Reshaping a minibinder for a bacterial ArsR/SmtB family metalloregulator

The surface this binder covers, on a bacterial ArsR/SmtB family transcription factor, has two parts. One is helical and rich in polar and positively charged side chains. The other is a pair of strands and their connecting loop, offering a tryptophan, a methionine and exposed backbone.

Target sequence: MQEIARFHKLLSDEARLRILWLLFNRRELCVCDITAVLGITQSKASRHLAALRVAGLVRDRRAGTWMYYGLEKPVEPGPRAALAALKNQLARDPEAGALLARLEGCRGGAAGTLACAPGTAARRPATRKDRT

Starting binder, 78 residues: MKAIKRKLLRMSPMERTQYVLYLDSEGDRRERAGGGGSEEDEMIREAWRRIRRMEDALPDDASDAEYQAAIQAFIRAL

Modelled complex:
């Protein structure tokens, strides 16, 4: 019972749901993709990704300087079915299309996962008015 | 610890964030595995413990500037 409750409590956060939706639609993302698309701070994005990783829903890997995050396919049938149902729910959410459009328009790189390369225009968030 | 500090001091703020994410992930993985005992393993686990303390001390609404300041303090303490 406790594991099921923890799983659903994890999913009760709107930012984590948005992150999962992006990962359903991209094989991998970096933290800067998430902050740019969702408009959240680096600290919040890193905490959500760590919570998802600890829960087994997200895997990470390092390539050069950069950390990339992808969905972790559950082995157990129950969690796998729950994740599939979640994907269907998120696809019908009014924000679903806009989030993917932001990810593409954010210029996440040719493949969307390469946008985090050092020295790109991704360093512009601090120069926008009212960005905090 | 000196090797980690030296790497971080040469990095931009964005690169430091990436490396902190790496150390947090790798340290957690090594701690859960329960193995190790190499000098590298202990170094990464210790960095991970310090990163956990840094994260615990940050407010939920920490700005990017506050987050970077916390990372700088973590580096200084290495």
């Amino acid at each position: 019972m406790q594991e099921i409750a923890r799983f659903h409590k994890l999913l009760s956060d709107e930012a984590r749901l948005r992150i999962l939706w992006l990962l359903f639609n991209r094989r991998e993302l970096c933290v800067c993709d998430i902050t740019a698309v969702l408009g959240i701070t680096q600290s919040k994005a890193s905490r959500h990704l760590a919570a998802l990783r600890v829960a087994g829903l997200v895997r990470d890997r390092r390539a050069g300087t950069w950390m990339y995050y992808g969905l972790e396919k559950p082995v157990e049938p129950g969690p796998r079915a729950a994740l599939a149902a979640l994907k269907n729910q998120l696809a019908r959410d009014p924000e679903a299309g806009a989030l993917l459009a932001r990810l593409e328009g954010c210029r996440g790189g040719a493949a969307g996962t390469l946008a985090c390369a050092p020295g790109t225009a991704a360093r512009r968030p601090a120069t926008r008015k009212d960005r905090t | 610890m000196k090797a980690i500090k030296r790497k971080l001091l040469r990095m931009s703020p964005m690169e430091r964030t990436q490396y902190v994410l790496y150390l947090d992930s790798e340290g957690d993985r090594r701690e859960r595995a329960g193995g190790g005992g190499s000098e590298e393993d202990e170094m990464i686990r210790e960095a991970w413990r310090r990163i956990r303390r840094m994260e615990d001390a940050l407010p939920d609404d920490a700005s990017d500037a506050e987050y970077q300041a916390a990372i700088q303090a973590f580096i200084r303490a290495l």

All structures and outcomes here are model predictions rather than experimental results. Each candidate adds swaps to the parent, the best design so far, and is compared with it. Swaps always name binder residues. At the start, binder helix 2 makes most of the contacts, helped by helix 3, helix 4 and the loop between them.

Candidate 1 is Q18F+L58I+D60R. Q18 rests against target T65 and W66 and hydrogen-bonds to the M67 backbone, while the binder's L58 backbone and D60 side chain hold target R47. Do these swaps compromise recognition? Prediction: yes, severely. No reliable bound arrangement emerges. Phenylalanine cannot make a side-chain hydrogen bond, and arginine may repel target R47.

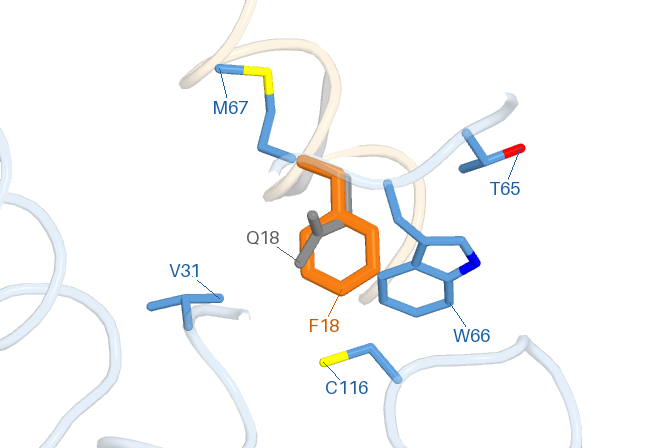
Q18F laid onto the parent's pose near target W66 and M67, with the old side chain gray, the new orange and the target blue. These views use one predicted model apiece and draw its polar contacts as dashes; the text counts only contacts that most of the models share.

Candidate 2 is M14I+Q18N, changing two helix 2 residues that lean on target W66. Does it retain less affinity than the parent? Prediction: no, it should hold more. I14 touches target C32 as well as W66, N18 keeps the backbone bond to target M67, and binder E15 now reaches W66 too. Shorter side chains may let the helix settle more snugly. This becomes the parent.

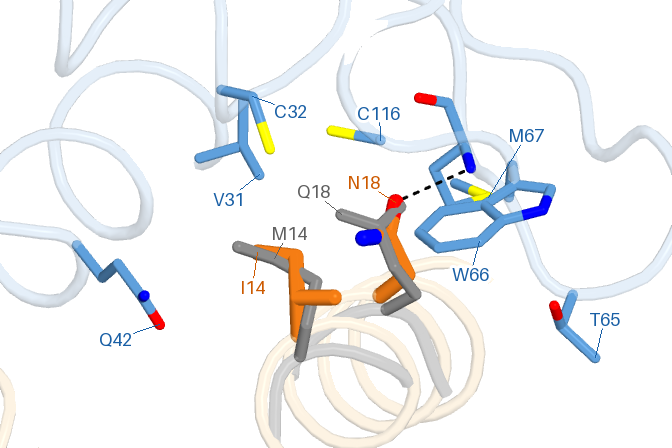
M14I and Q18N beside target C32, W66 and M67.

Candidate 3 is Y19A+R32F+D61N. Y19 lies against target R62, R32 bonds to the target V54 backbone, and D61 grazes target K44. Could this weaken the interaction? Prediction: yes, it likely weakens it greatly. The binder finds no convincing position, perhaps because both a ring contact and a hydrogen bond are removed.

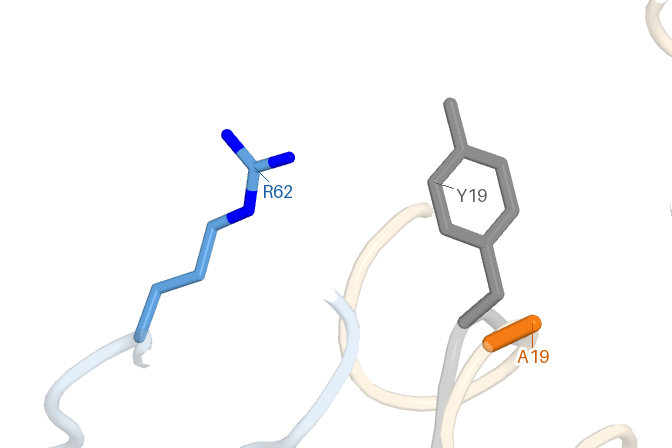
Y19A beside target R62.

Candidate 4 is I14M+N18H+G27A. I14 and N18 flank target W66, while G27 has no steady partner. Is binding lower or higher? Prediction: lower. M14 keeps the same partners and H18 adds packing with target V31, M67 and C116, but binder E55 loses its salt bridge to target R47. The bulkier ring may shift the binder.

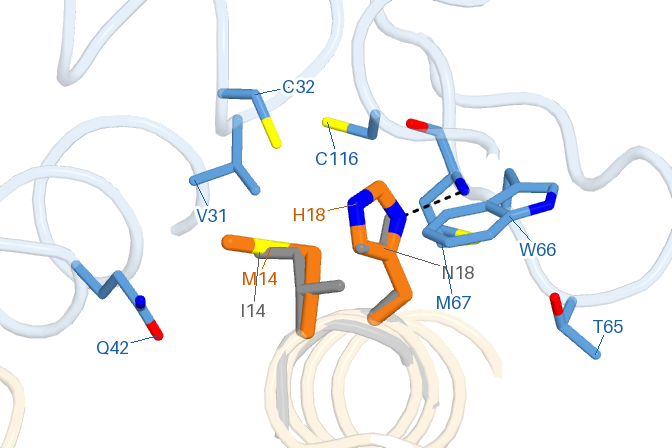
I14M and N18H among target V31, C32, W66 and M67.

Candidate 5 is N18H+S25T+S63D. N18 bonds to target M67, S25 touches target R53 and bonds to target D60, and S63 skims target T41. Is recognition compromised? Prediction: yes. H18 again gains contacts, but T25 drops the hydrogen bond and binder D24 loses its salt bridge to target R53. Those polar losses plausibly outweigh the added packing.

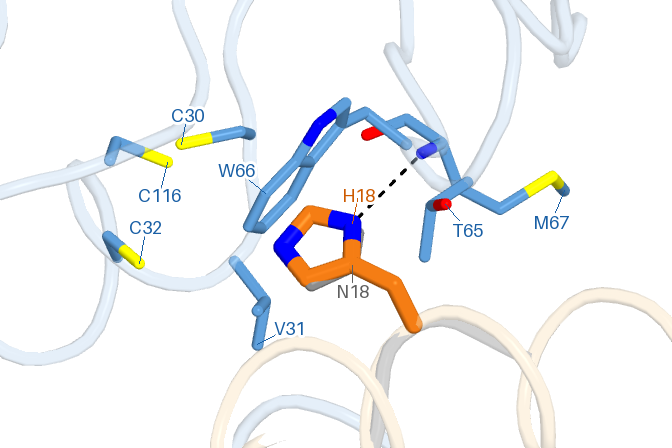
N18H near target V31, W66, M67 and C116.

Candidate 6 is S25T+P59D. S25 bonds to target D60, and P59 brushes target R47. Does this variant retain less affinity? Prediction: yes, far less. It has no dependable placement. Threonine's extra methyl may disturb the serine site, and losing proline may loosen the loop.

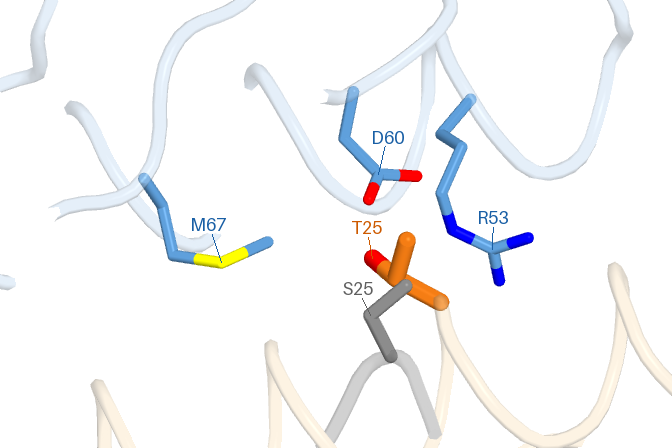
S25T near target R53, D60 and M67.

Candidate 7 is D24F+E55R, replacing acids paired with target R53 and R47, respectively. Could it weaken the interaction? Prediction: yes, it likely does. F24 touches target A50 and R55 keeps a backbone bond to target R47, but both salt bridges vanish. Binder K7 and R29 also sit near target R62 and R53, suggesting repulsion.

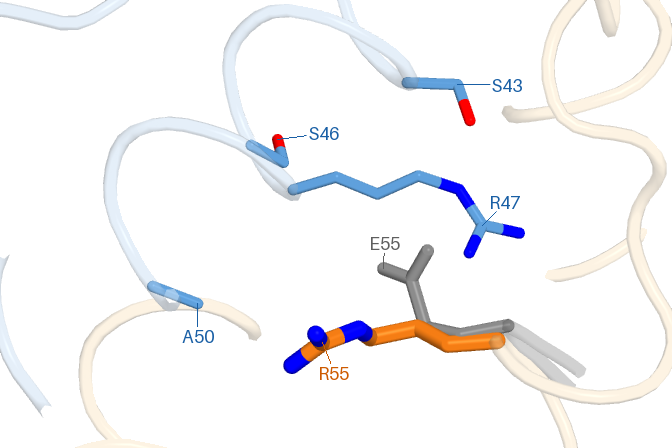
E55R near target S46, R47 and A50.

Candidate 8 is I14T+N18H. I14 contacts target C32 and W66, and N18 contacts target W66 and M67. Is binding lower or higher? Prediction: neither, essentially the same. T14 loses C32 while H18 adds packing on target V31 and M67, so the changes may cancel. The parent stays.

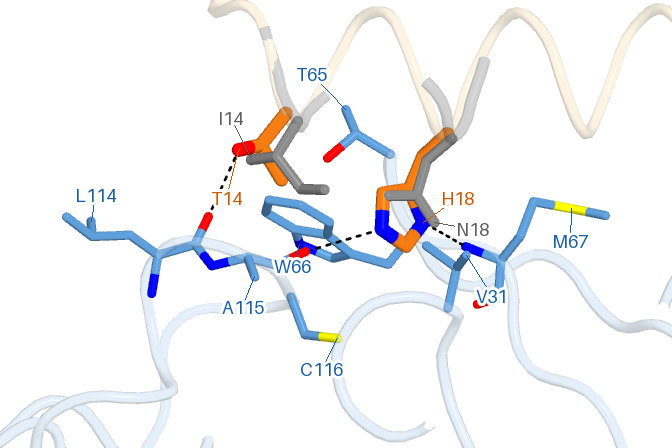
I14T and N18H near target V31, W66 and M67.

Candidate 9 is I14W+E55D. I14 sits on target C32 and W66, and E55 pairs with target R47. Does this compromise recognition? Prediction: no, it is about unchanged. W14 additionally reaches target V31, T35 and Q42, and D55 preserves the salt bridge. Position 14 seems to have room for bulk without clearly rewarding it, and the parent stays.

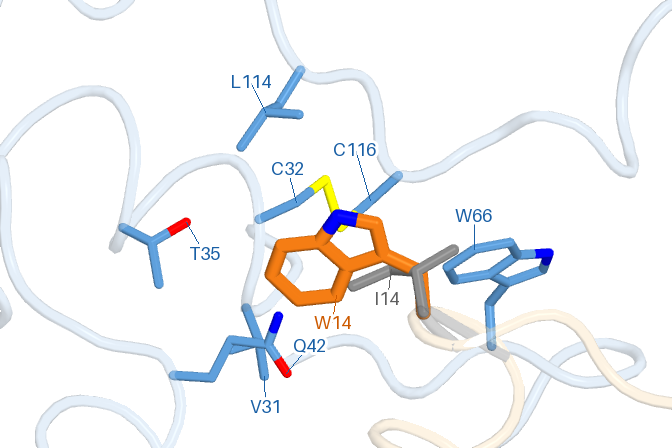
I14W among target V31, C32, T35, Q42 and W66.

Candidate 10 is N18S+R32K+E55R. N18 and R32 bond to the target backbone at M67 and V54, and E55 pairs with target R47. Does it retain less affinity? Prediction: no, it should hold more. S18 keeps its bond, although K32 has no steady partner and R55 only grazes target S46 and A50. Binder M11 and E15 gain contacts with target T65, and I14 with target Q42. Serine may allow a closer fit, though its effect is not isolated. All three swaps enter the new parent.

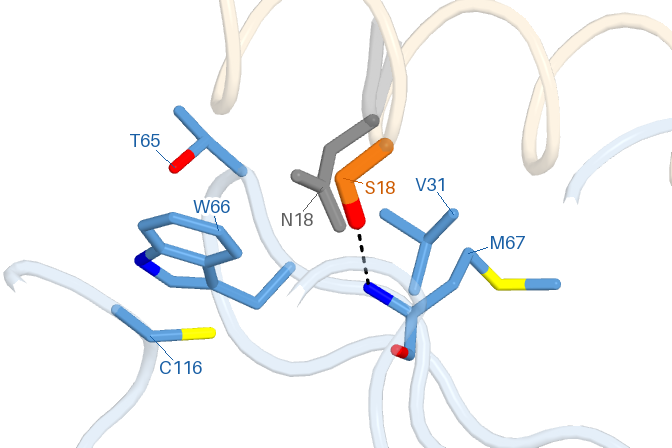
N18S beside target T65, W66 and M67.

Candidate 11 is I14M+Y19R. I14 touches target C32, Q42 and W66, and Y19 now rests on target T65. Could this weaken the interaction? Prediction: yes, probably by a lot. No trustworthy complex forms. Methionine fits in the starting design, so suspicion falls more on arginine, which brings positive charge toward an arginine-rich surface.

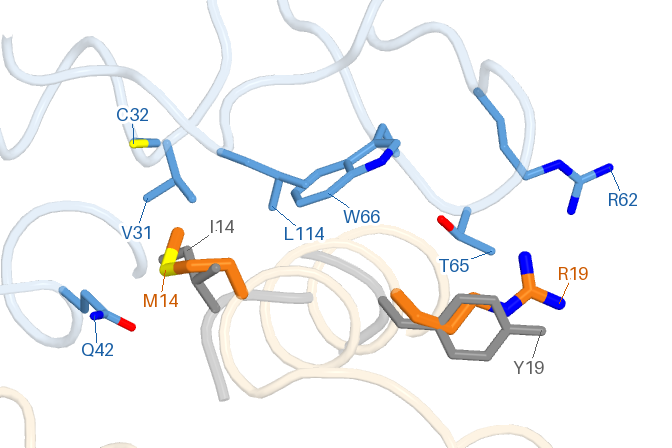
I14M and Y19R with target C32, R62, T65 and W66.

Candidate 12 is Y22W+S25K+A62T. Y22 lies against target R62 and M67, S25 bonds to target D60, and A62 skims target T41 and S43. Is binding lower or higher? Prediction: much lower. W22 and T62 keep those partners, and K25 forms a salt bridge with target D60. However, binder D28 loses its bridge to target R53, and binder K7 nears target R62. Added bulk and charge may unsettle this patch.

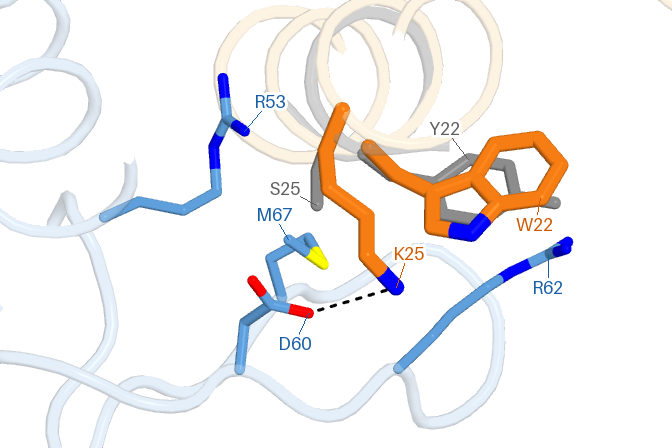
Y22W and S25K near target R53, D60, R62 and M67.

Candidate 13 is E15L+A62M. E15 bonds to target T65 and touches W66, while A62 lightly meets target T41 and S43. Does recognition suffer? Prediction: yes, badly. The binder's placement becomes uncertain. Leucine cannot replace glutamate's hydrogen bond, and methionine may crowd the loop.

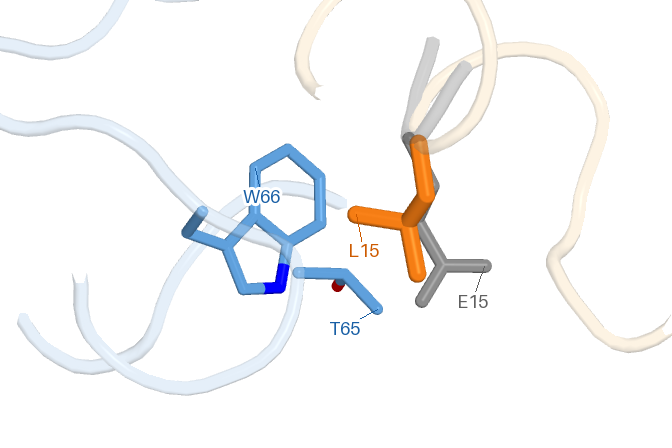
E15L laid onto the parent's pose beside target T65 and W66.

Candidate 14 is L21F+A62S. L21 nestles among target V31, S46 and Y69, and A62 borders target T41 and S43. Does this variant retain less affinity? Prediction: yes, far less. S62's contacts are unchanged, and F21 adds target A45 and L49. Despite small gains at target T65, binder I14, T17 and Y19 lose packing on target Q42, V31 and T65, respectively. The ring may wedge helix 2 out of place.

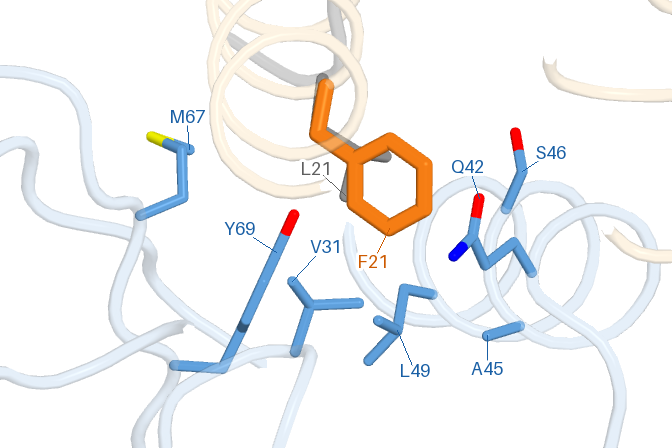
L21F among target V31, A45, S46, L49 and Y69.

Candidate 15 is D60E+A62Y. Binder D60 brushes target K44 and R47, and A62 brushes target T41 and S43. Could this weaken the interaction? Prediction: yes, likely a great deal. No clear binding mode remains. Such light contacts do not explain the drop, though tyrosine may be too large here.

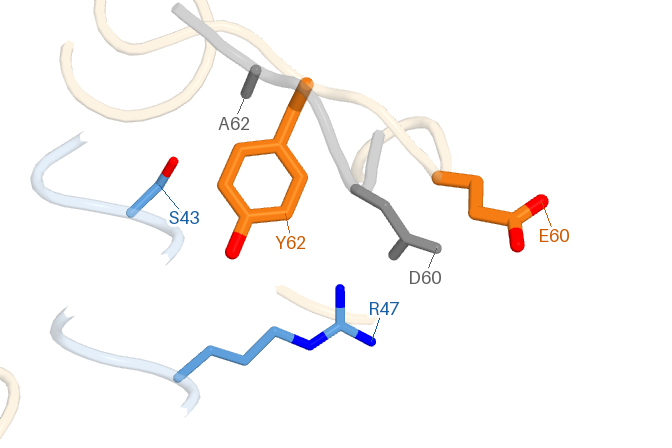
D60E and A62Y near target S43 and R47.

Candidate 16 is T17S+D64T+Y67F. All three original residues touch target Q42, with T17 and D64 also hydrogen-bonding to it. Is binding lower or higher? Prediction: far lower. The complex cannot be placed reliably, suggesting that the cluster around Q42 is sensitive even to modest changes.

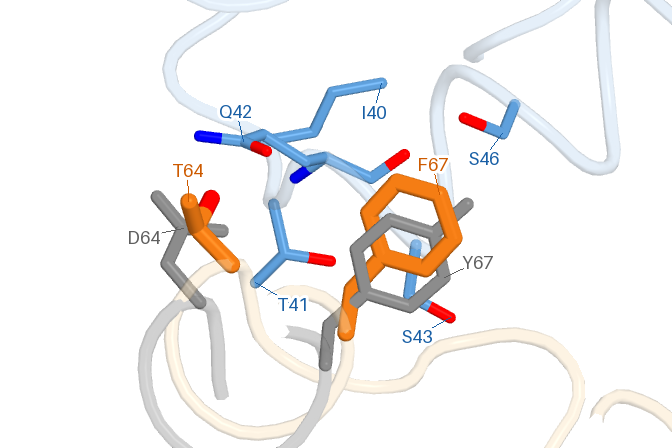
D64T and Y67F laid onto the parent's pose near target T41, Q42 and S43.

Candidate 17 is D24Q+Y67S+Q68G. D24 pairs with target R53, Y67 covers target Q42 and S43, and Q68 bonds to Q42. Do these swaps compromise recognition? Prediction: yes, severely. No credible docking results, plausibly because a charge, a ring and a hydrogen bond go together.

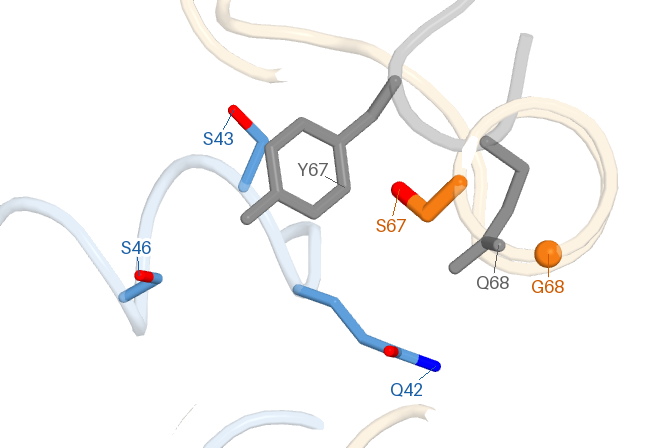
Y67S and Q68G near target Q42, S43 and S46.

The best design is candidate 10, which carries M14I+Q18S+R32K+E55R relative to the start. It is predicted to bind better than the starting binder, through a confidently modelled interface.

Final sequence: MKAIKRKLLRMSPIERTSYVLYLDSEGDRREKAGGGGSEEDEMIREAWRRIRRMRDALPDDASDAEYQAAIQAFIRAL

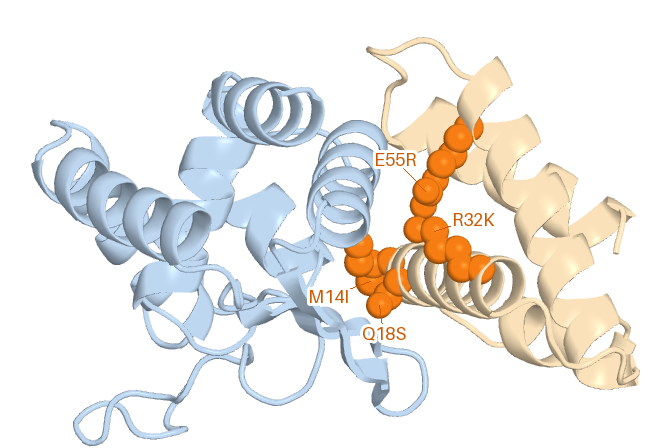
The final complex, with the target pale blue, the binder pale orange and side chains changed from the start as orange spheres.

The predictions favor a closely fitting helix 2, with a small polar residue at binder position 18 bonding to the target M67 backbone. Isoleucine suits the fairly tolerant position 14 beside target W66, and leucine suits 21. They also favor keeping binder E15 and Y19 at target T65, Y22 at target R62 and M67, S25 at target D60, and acids at 24 and 28 facing target R53. Binder T17, D64, Y67 and Q68 supply packing and hydrogen bonds around target Q42, whereas the salt bridge from binder position 55 appears dispensable.

The predictions disfavor phenylalanine at 18 or 21, larger residues at 25, positive charge at 19, and changes to the loop from 58 to 63. Because every candidate combines swaps, these preferences remain inferences. Across them, preserving the fit of the whole interface appears to matter more than adding contacts at any one position.